Engineer: The target is the DUF192 domain-containing protein from Spiribacter sp. 2438: MPEPRGSAVSWRRLKRLTLVSTREPGRSLKVYRARSFQDRLVGLLGTKHPPEANEALMLSPAGSVHTIGMRYPLTLVYLAADWRVLAIHPAIPPGRVIRAPRGAGHCLEMNPAPVWCPTAGEQLQEAMTPP

The starting binder is a nanobody, numbered sequentially along its chain: QVQLVESGGGLVQAGGSLRLSCAASGRTFGIIGYGWFRQAPGKEREFVAVVERILGRTDYAHSVKGRFTISRDNAKNTVYLQMNSLKPEDTAVYYCAVLDGFGAPDPKWYWGQGTQVTVSS

Predicted complex (target, then binder):
Amino acid sequence: MPEPRGSAVSWRRLKRLTLVSTREPGRSLKVYRARSFQDRLVGLLGTKHPPEANEALMLSPAGSVHTIGMRYPLTLVYLAADWRVLAIHPAIPPGRVIRAPRGAGHCLEMNPAPVWCPTAGEQLQEAMTPP
Amino acid sequence: QVQLVESGGGLVQAGGSLRLSCAASGRTFGIIGYGWFRQAPGKEREFVAVVERILGRTDYAHSVKGRFTISRDNAKNTVYLQMNSLKPEDTAVYYCAVLDGFGAPDPKWYWGQGTQVTVSS
């Protein structure tokens, strides 16, 4: 397919879901899900500001990721397919490559200083709050 | 901005193999990914395969998974498509494409002229 007309990509237009902590009641993330190969490849590239402190861009599926060309640090959280937290890489500066852990299904790209960050081994759940 | 030159197309019998090549030149600094697409007569252009420039991650259309392999040589700004176990339904013009991430968040695809692949039964 040739490029779509109006070819701009805005990650905040992606389908949204809410992931919630099963460990800490009231803790949640507003998650925008990148599923197409183009959305996953582009990610947050070119944006001037990170996601808000309660937001994440989720790459789904996800493997290893990089921050080359980013304009700000990112906190990366790897999840298994069932939303279990596998690994956390806080505030990774631009210009890095991060290897996916075994079993990774998704990767959250978050503000470098989120209001809440999941912990390794924690089980997250999807809340029923579609737009 | 980016020029793409495909090669390697041709006529091959079913079950055979071909290797397509595509060399990018010009403003290649901003390339973040390479793709192959194809268009059969009377059909819309369809996705075949993609490879990410930096990490080499790939994805494939279901119809070609296991038979086709995309790869790239970053030093030569060249992407390849190894096509094995070819079928008559693979007959199409194959287009190389690059995704230029320079000036994001509005990345653009740039397209080659296409190379004909014909698979005889």
């Amino acid at each position: 397919m040739p490029e779509p007309r109006g070819s701009a990509v805005s990650w905040r237009r992606l389908k949204r879901l809410t992931l919630v902590s099963t460990r800490e009641p009231g803790r949640s993330l507003k998650v925008y899900r990148a599923r197409s190969f183009q959305d996953r490849l582009v990610g947050l590239l070119g944006t001037k500001h990170p996601p808000e402190a309660n937001e994440a861009l989720m790459l789904s599926p996800a493997g290893s990721v990089h921050t080359i060309g980013m304009r700000y640090p990112l906190t990366l959280v790897y999840l298994a397919a069932d939303w279990r937290v596998l690994a956390i890489h806080p505030a990774i500066p631009p210009g890095r490559v991060i290897r996916a852990p075994r079993g990774a299904g998704h990767c959250l790209e978050m503000n470098p200083a989120p209001v809440w960050c999941p912990t390794a081994g924690e089980q997250l759940q999807e809340a029923m709050t579609p737009p | 901005q980016v020029q793409l030159v495909e090669s390697g197309g041709g006529l091959v019998q079913a079950g055979g193999s071909l290797r397509l090549s595509c060399a990018a030149s010009g403003r290649t600094f901003g390339i973040i990914g390479y793709g192959w697409f194809r268009q059969a007569p009377g059909k819309e252009r369809e996705f075949v395969a993609v490879v990410e420039r930096i990490l080499g991650r790939t994805d494939y259309a279901h119809s070609v998974k296991g038979r086709f392999t995309i790869s790239r040589d970053n030093a030569k700004n060249t992407v390849y498509l190894q096509m094995n176990s070819l079928k008559p339904e693979d007959t199409a013009v194959y287009y190389c494409a690059v995704l230029d991430g320079f000036g994001a968040p509005d990345p653009k695809w740039y397209w080659g002229q296409g190379t004909q692949v014909t698979v005889s039964s």

Analyst: Every structure and outcome here is computed, not measured.

Engineer: For L55W+D106F, which way does predicted binding move?

Analyst: It improves, and this mutant becomes the incumbent. In CDR2, Leu55 lies against the target's Ser64, Val65, His66 and Val97. The larger Trp55 trades His66 for Arg99 and hydrogen-bonds to the Val65 backbone. In CDR3, Asp106 has no steady partner, while Phe106 grazes the target's Arg5, Gly6 and Ser7. The pose shifts too, bringing the binder's Phe102 onto the target's Gly69 and costing the binder's Trp109 its hydrogen bond to Gln38. This comparison cannot divide the credit between the mutations.

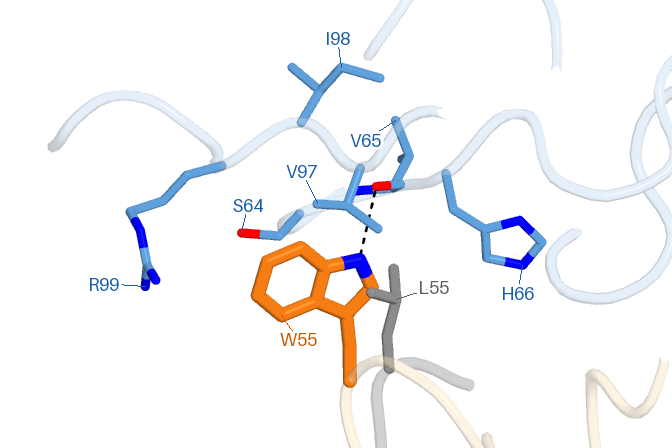
L55W near target residues Ser64, Val65, His66 and Arg99, with the old side chain gray, the new one orange and the target blue. Throughout, dashed lines are the polar contacts of just the one model drawn; the text follows the consensus of the predictions, so the two can differ.

Engineer: True or false: W109F would outperform the incumbent in predicted binding.

Analyst: False, it would fall far behind, with no reliable pose. Trp109 in CDR3 has no stable hold on the target in the incumbent, so the contacts don't explain this. Its larger ring may support the nanobody's own loop.

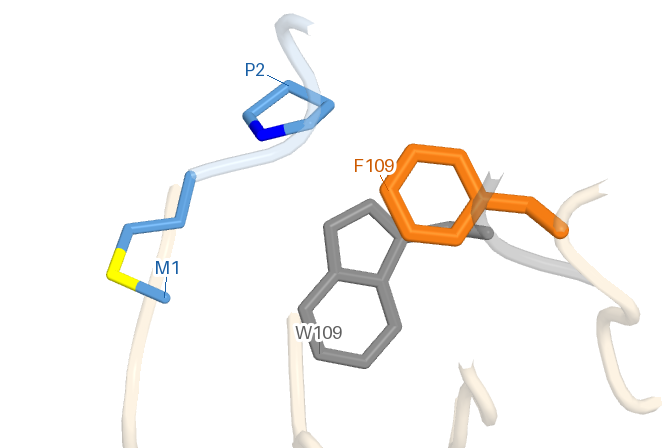
W109F overlaid on the incumbent's pose, with target residues Met1 and Pro2.

Engineer: Could F102Y boost binding?

Analyst: Yes, a gain is predicted, and the mutation is kept. Phe102 in CDR3 rests on the target's Gly69. Tyr102 preserves that contact, reaches Ile68 and hydrogen-bonds to the Gly69 backbone. The binder's Ile32 also picks up Ile68. Glycine leaves its backbone accessible, which plausibly suits a flat ring carrying a hydroxyl.

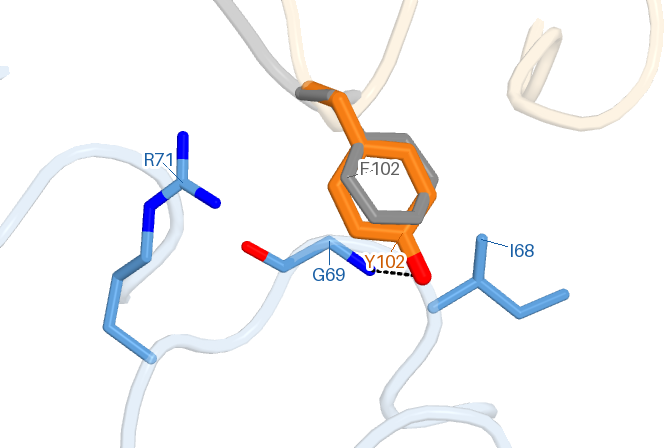
F102Y with target residues Ile68, Gly69 and Arg71.

Engineer: Is I54L+Y102V expected to increase affinity?

Analyst: No, a large decrease is expected, and the complex becomes too uncertain to read. In the incumbent, Ile54 in CDR2 fits against the target's His66, Ile68 and Val97. Leucine is equally greasy but branches differently, while valine at 102 removes both the ring and the hydroxyl beside the target's Gly69. Either mutation could be responsible.

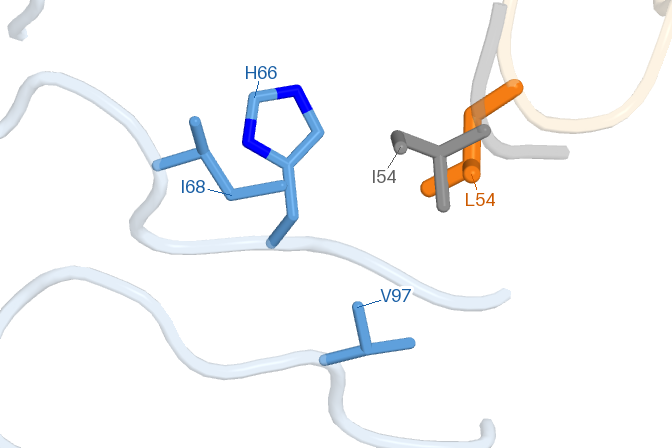
I54L with target residues His66, Ile68 and Val97.

Engineer: In which direction does F106V take predicted binding?

Analyst: Sharply downward. In the incumbent, Phe106 covers the target's Val42, Leu45 and Gly46, whereas Val106 only brushes Ser10. The pose moves, and the binder's Ile32 leaves His66 and Ile68 for Leu41, Val42 and Leu45. Valine is probably too short to cover the hydrophobic surface that the ring does.

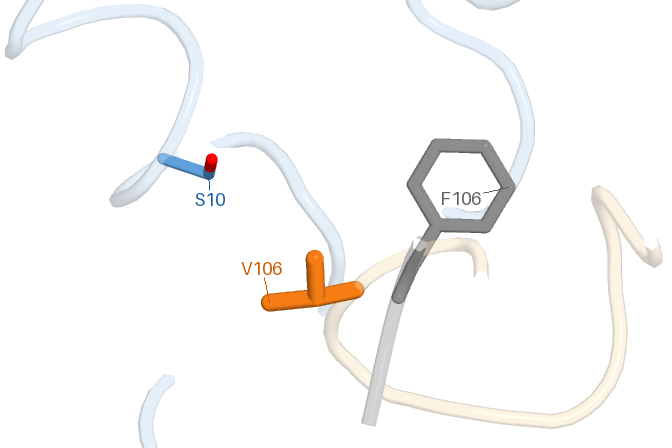
F106V with target residue Ser10, the old binder overlaid on the new pose.

Engineer: True or false: D59E would beat the incumbent.

Analyst: False, it is predicted to bind less well. Asp59 in CDR2 sits against the target's Phe37, and so does Glu59, so the contacts offer no explanation. The charge is the same, and the longer, more flexible side chain finds no new partner.

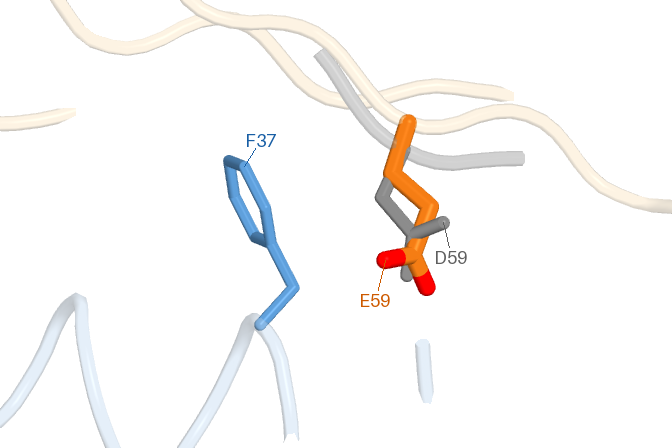
D59E with target residue Phe37.

Engineer: Could W55T strengthen binding?

Analyst: No, it is predicted to weaken it greatly. The incumbent's Trp55 spans the target's Ser64, Val65 and Arg99, while Thr55 keeps only Ser64 and loses the backbone hydrogen bond. As the pose shifts, the binder's Ile32 gives up His66 and Ile68. Its Arg57 leaves the target's Phe37 and comes close to Arg40, another positive charge. Threonine can form hydrogen bonds, but it seems to lack the reach needed here.

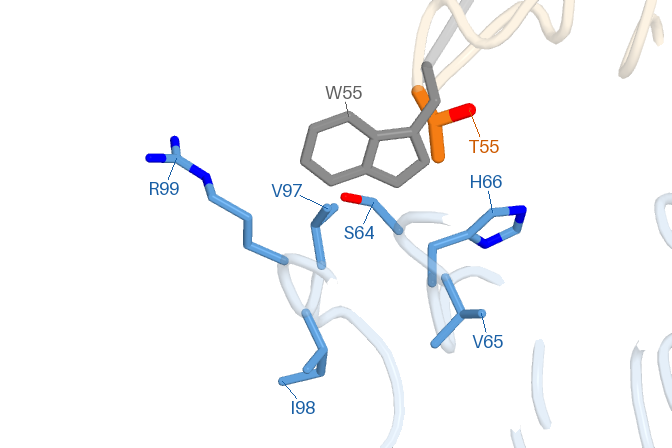
W55T with target residues Ser64, Val65 and Arg99.

Engineer: Should we expect higher affinity from R57K+P107N?

Analyst: No, far lower affinity is expected, and no dependable pose emerges. Arg57 in CDR2 leans on the target's Phe37 and hydrogen-bonds to the Ser64 backbone. Lysine retains the charge but lacks arginine's flat, hydrogen-bonding guanidinium group. Pro107 in CDR3 meets the target's Pro4, Arg5 and Gly6, and asparagine replaces its rigid ring with something polar and flexible. The two effects cannot be separated.

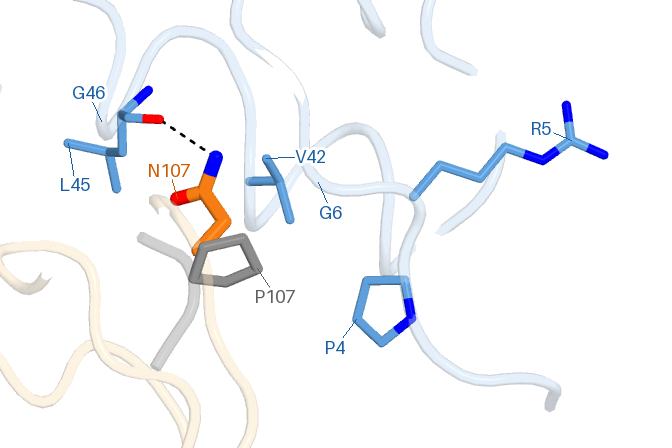
P107N with target residues Pro4, Arg5, Gly6 and Leu45.

Engineer: Does Y102F+W109K move predicted binding up or down?

Analyst: Far down, without a credible pose. Phe102 gives up the hydroxyl available to the target's Gly69 backbone, and Lys109 puts a charge in place of a ring that now touches the target's Pro4. I suspect Lys109 more, since an earlier incumbent holds a pose with Phe102 and W109F alone is very costly, but this pair doesn't prove it.

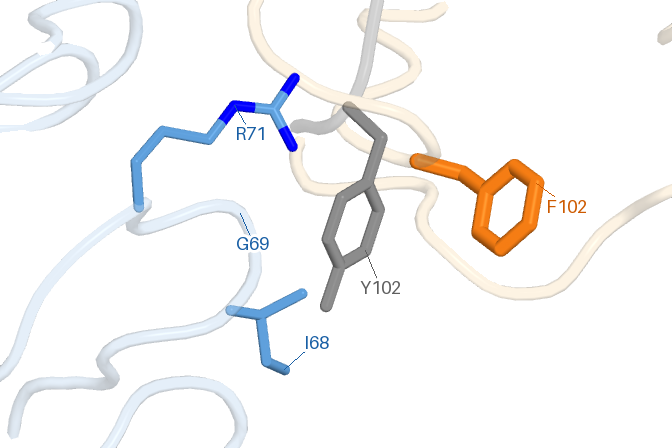
Y102F overlaid on the incumbent's pose, with target residues Ile68, Gly69 and Arg71.

Engineer: True or false: V50P is predicted to bind better than the incumbent.

Analyst: False, the prediction is much worse and leaves the binder's placement unresolved. Val50, at the start of CDR2, presses on Phe37 in a target helix. Proline has no backbone amide hydrogen and restricts the chain's angles, so it may distort the strand that supports this loop.

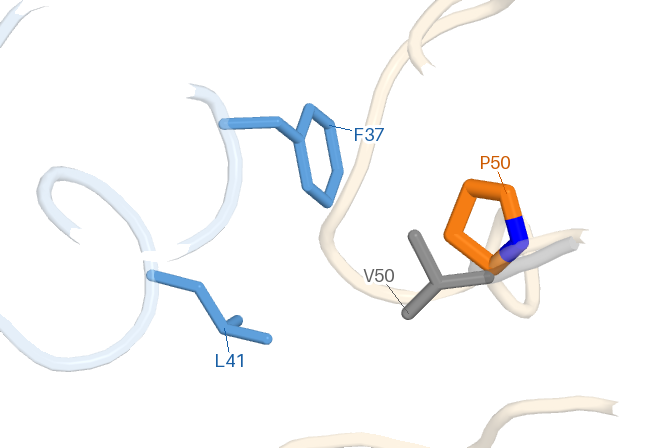
V50P overlaid on the incumbent's pose, with target residues Phe37 and Leu41.

Engineer: Could W55L improve binding?

Analyst: No, a large drop is predicted. The restored Leu55 touches the target's Val65 and His66 but loses Ser64, Arg99 and the backbone hydrogen bond. Again the binder's Ile32 slips off His66 and Ile68, and its Arg57 off Phe37. This isolates the value of Trp55 in the present background. Neither a small polar residue nor an aliphatic one replaces it, suggesting that the broad ring, its hydrogen bond or both matter.

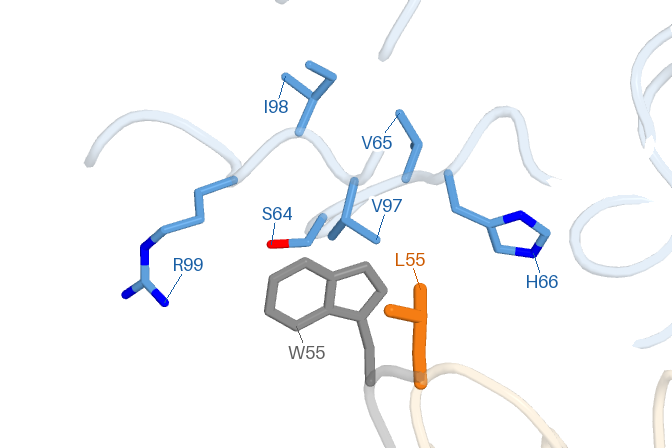
W55L with target residues Ser64, Val65, His66 and Arg99.

Engineer: Is an increase in affinity expected from P107I?

Analyst: No, a steep decrease is expected. Ile107 exchanges proline's contacts with the target's Pro4, Arg5 and Gly6 for Leu45 and Gly46. The neighboring Phe106 loses the target's Val42, and the binder's Ile32 moves from His66 and Ile68 to Leu41. Proline may hold CDR3 in a shape that a hydrophobic side chain alone cannot maintain.

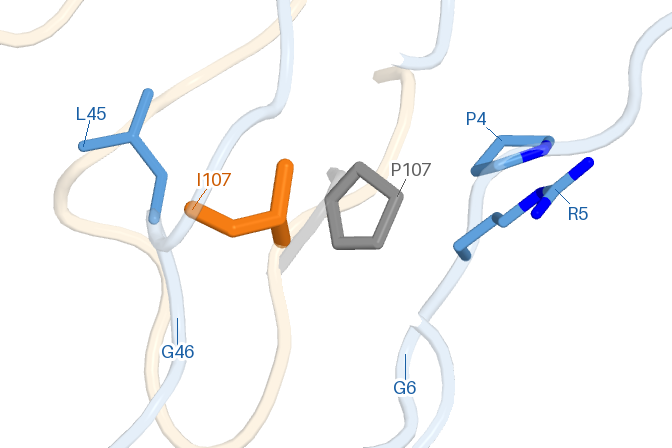
P107I with target residues Pro4, Arg5, Gly6, Leu45 and Gly46.

Engineer: Which way does predicted binding go with G101Y?

Analyst: It deteriorates. Gly101 in CDR3 only skims the target's Leu45 and Gly69, and Tyr101 makes firmer contact with both. However, the binder's Ile32 loses His66 and Ile68, and its Trp55 loses the target's Arg99. The added bulk appears to buy local packing at the expense of the wider fit.

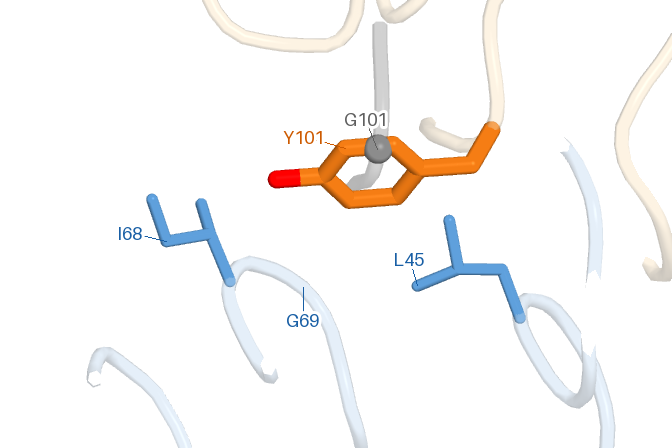
G101Y with target residues Leu45, Ile68 and Gly69.

Engineer: True or false: G33A would outperform the incumbent.

Analyst: True, it is predicted to bind better and becomes the new incumbent. Gly33 in CDR1 has no consistent target contact, while Ala33 reaches Leu41 on the target's helix. The methyl group probably fills a small hydrophobic gap, and it does so with Ile32 still in place.

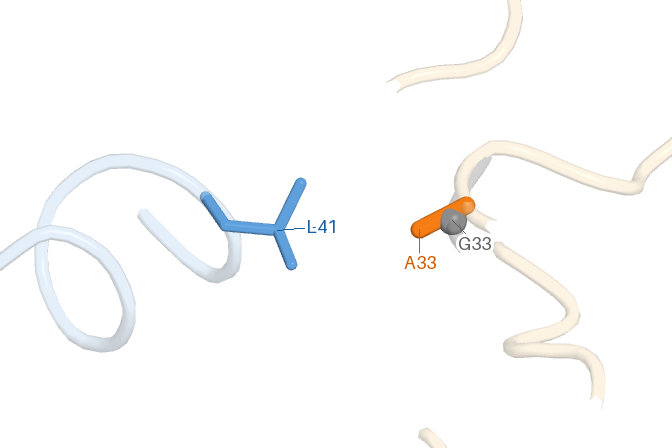
G33A with target residue Leu41.

Engineer: Could I32S+G103W boost binding?

Analyst: No, predicted binding falls severely, and there is no trustworthy pose. Ser32 removes the hydrophobic bulk that CDR1 sets against the target's His66 and Ile68. In CDR3, Gly103 hydrogen-bonds through its backbone to the target's Arg71, and tryptophan could crowd that approach or alter the loop. Neither mutation can be blamed individually.

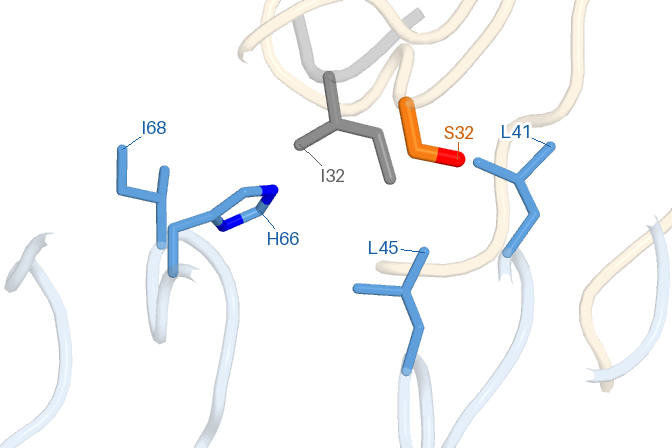
I32S with target residues Leu41, Leu45, His66 and Ile68.

Engineer: Which design is best overall?

Analyst: The one carrying G33A+L55W+F102Y+D106F, which is predicted to bind far better than the start, with a confidently modelled interface: QVQLVESGGGLVQAGGSLRLSCAASGRTFGIIAYGWFRQAPGKEREFVAVVERIWGRTDYAHSVKGRFTISRDNAKNTVYLQMNSLKPEDTAVYYCAVLDGYGAPFPKWYWGQGTQVTVSS

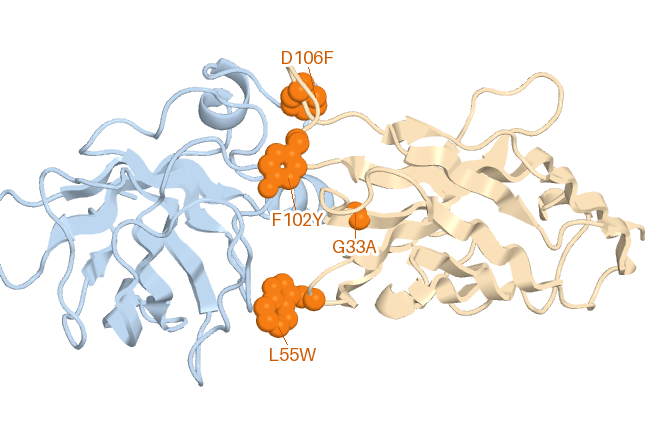
The final complex, with the target pale blue, the binder pale orange and side chains that differ from the start as orange spheres.

Engineer: What does this target want from a binder?

Analyst: The predictions favor a binder that grips both the target's helix and its nearby loops. On the helix, Phe37 is surrounded by the binder's Val50, Glu52, Arg57 and Asp59, while Leu41 takes the binder's nonpolar Ala33 and Leu99.

On the loops, they favor Trp55 against the target's Ser64, Val65 and Arg99, with its backbone hydrogen bond, and Tyr102 against Ile68 and Gly69, although the tyrosine's hydrogen bond does not persist in the final model. The binder's Ile32 and Ile54 cover the target's His66 and Ile68, and Gly103 offers its backbone to Arg71, but these three are only mutated in pairs. CDR3 also does best with a large ring at 106, proline at 107 and tryptophan at 109, though their exact partners vary between models.

The predictions argue against smaller side chains at binder positions 55, 106 and 109, a bulky ring at 101, proline at 50 and glutamate at 59. Above all, they disfavor changes that draw the binder's Ile32 away from the target's His66 and Ile68, a recurring feature of the mutants modelled as weaker.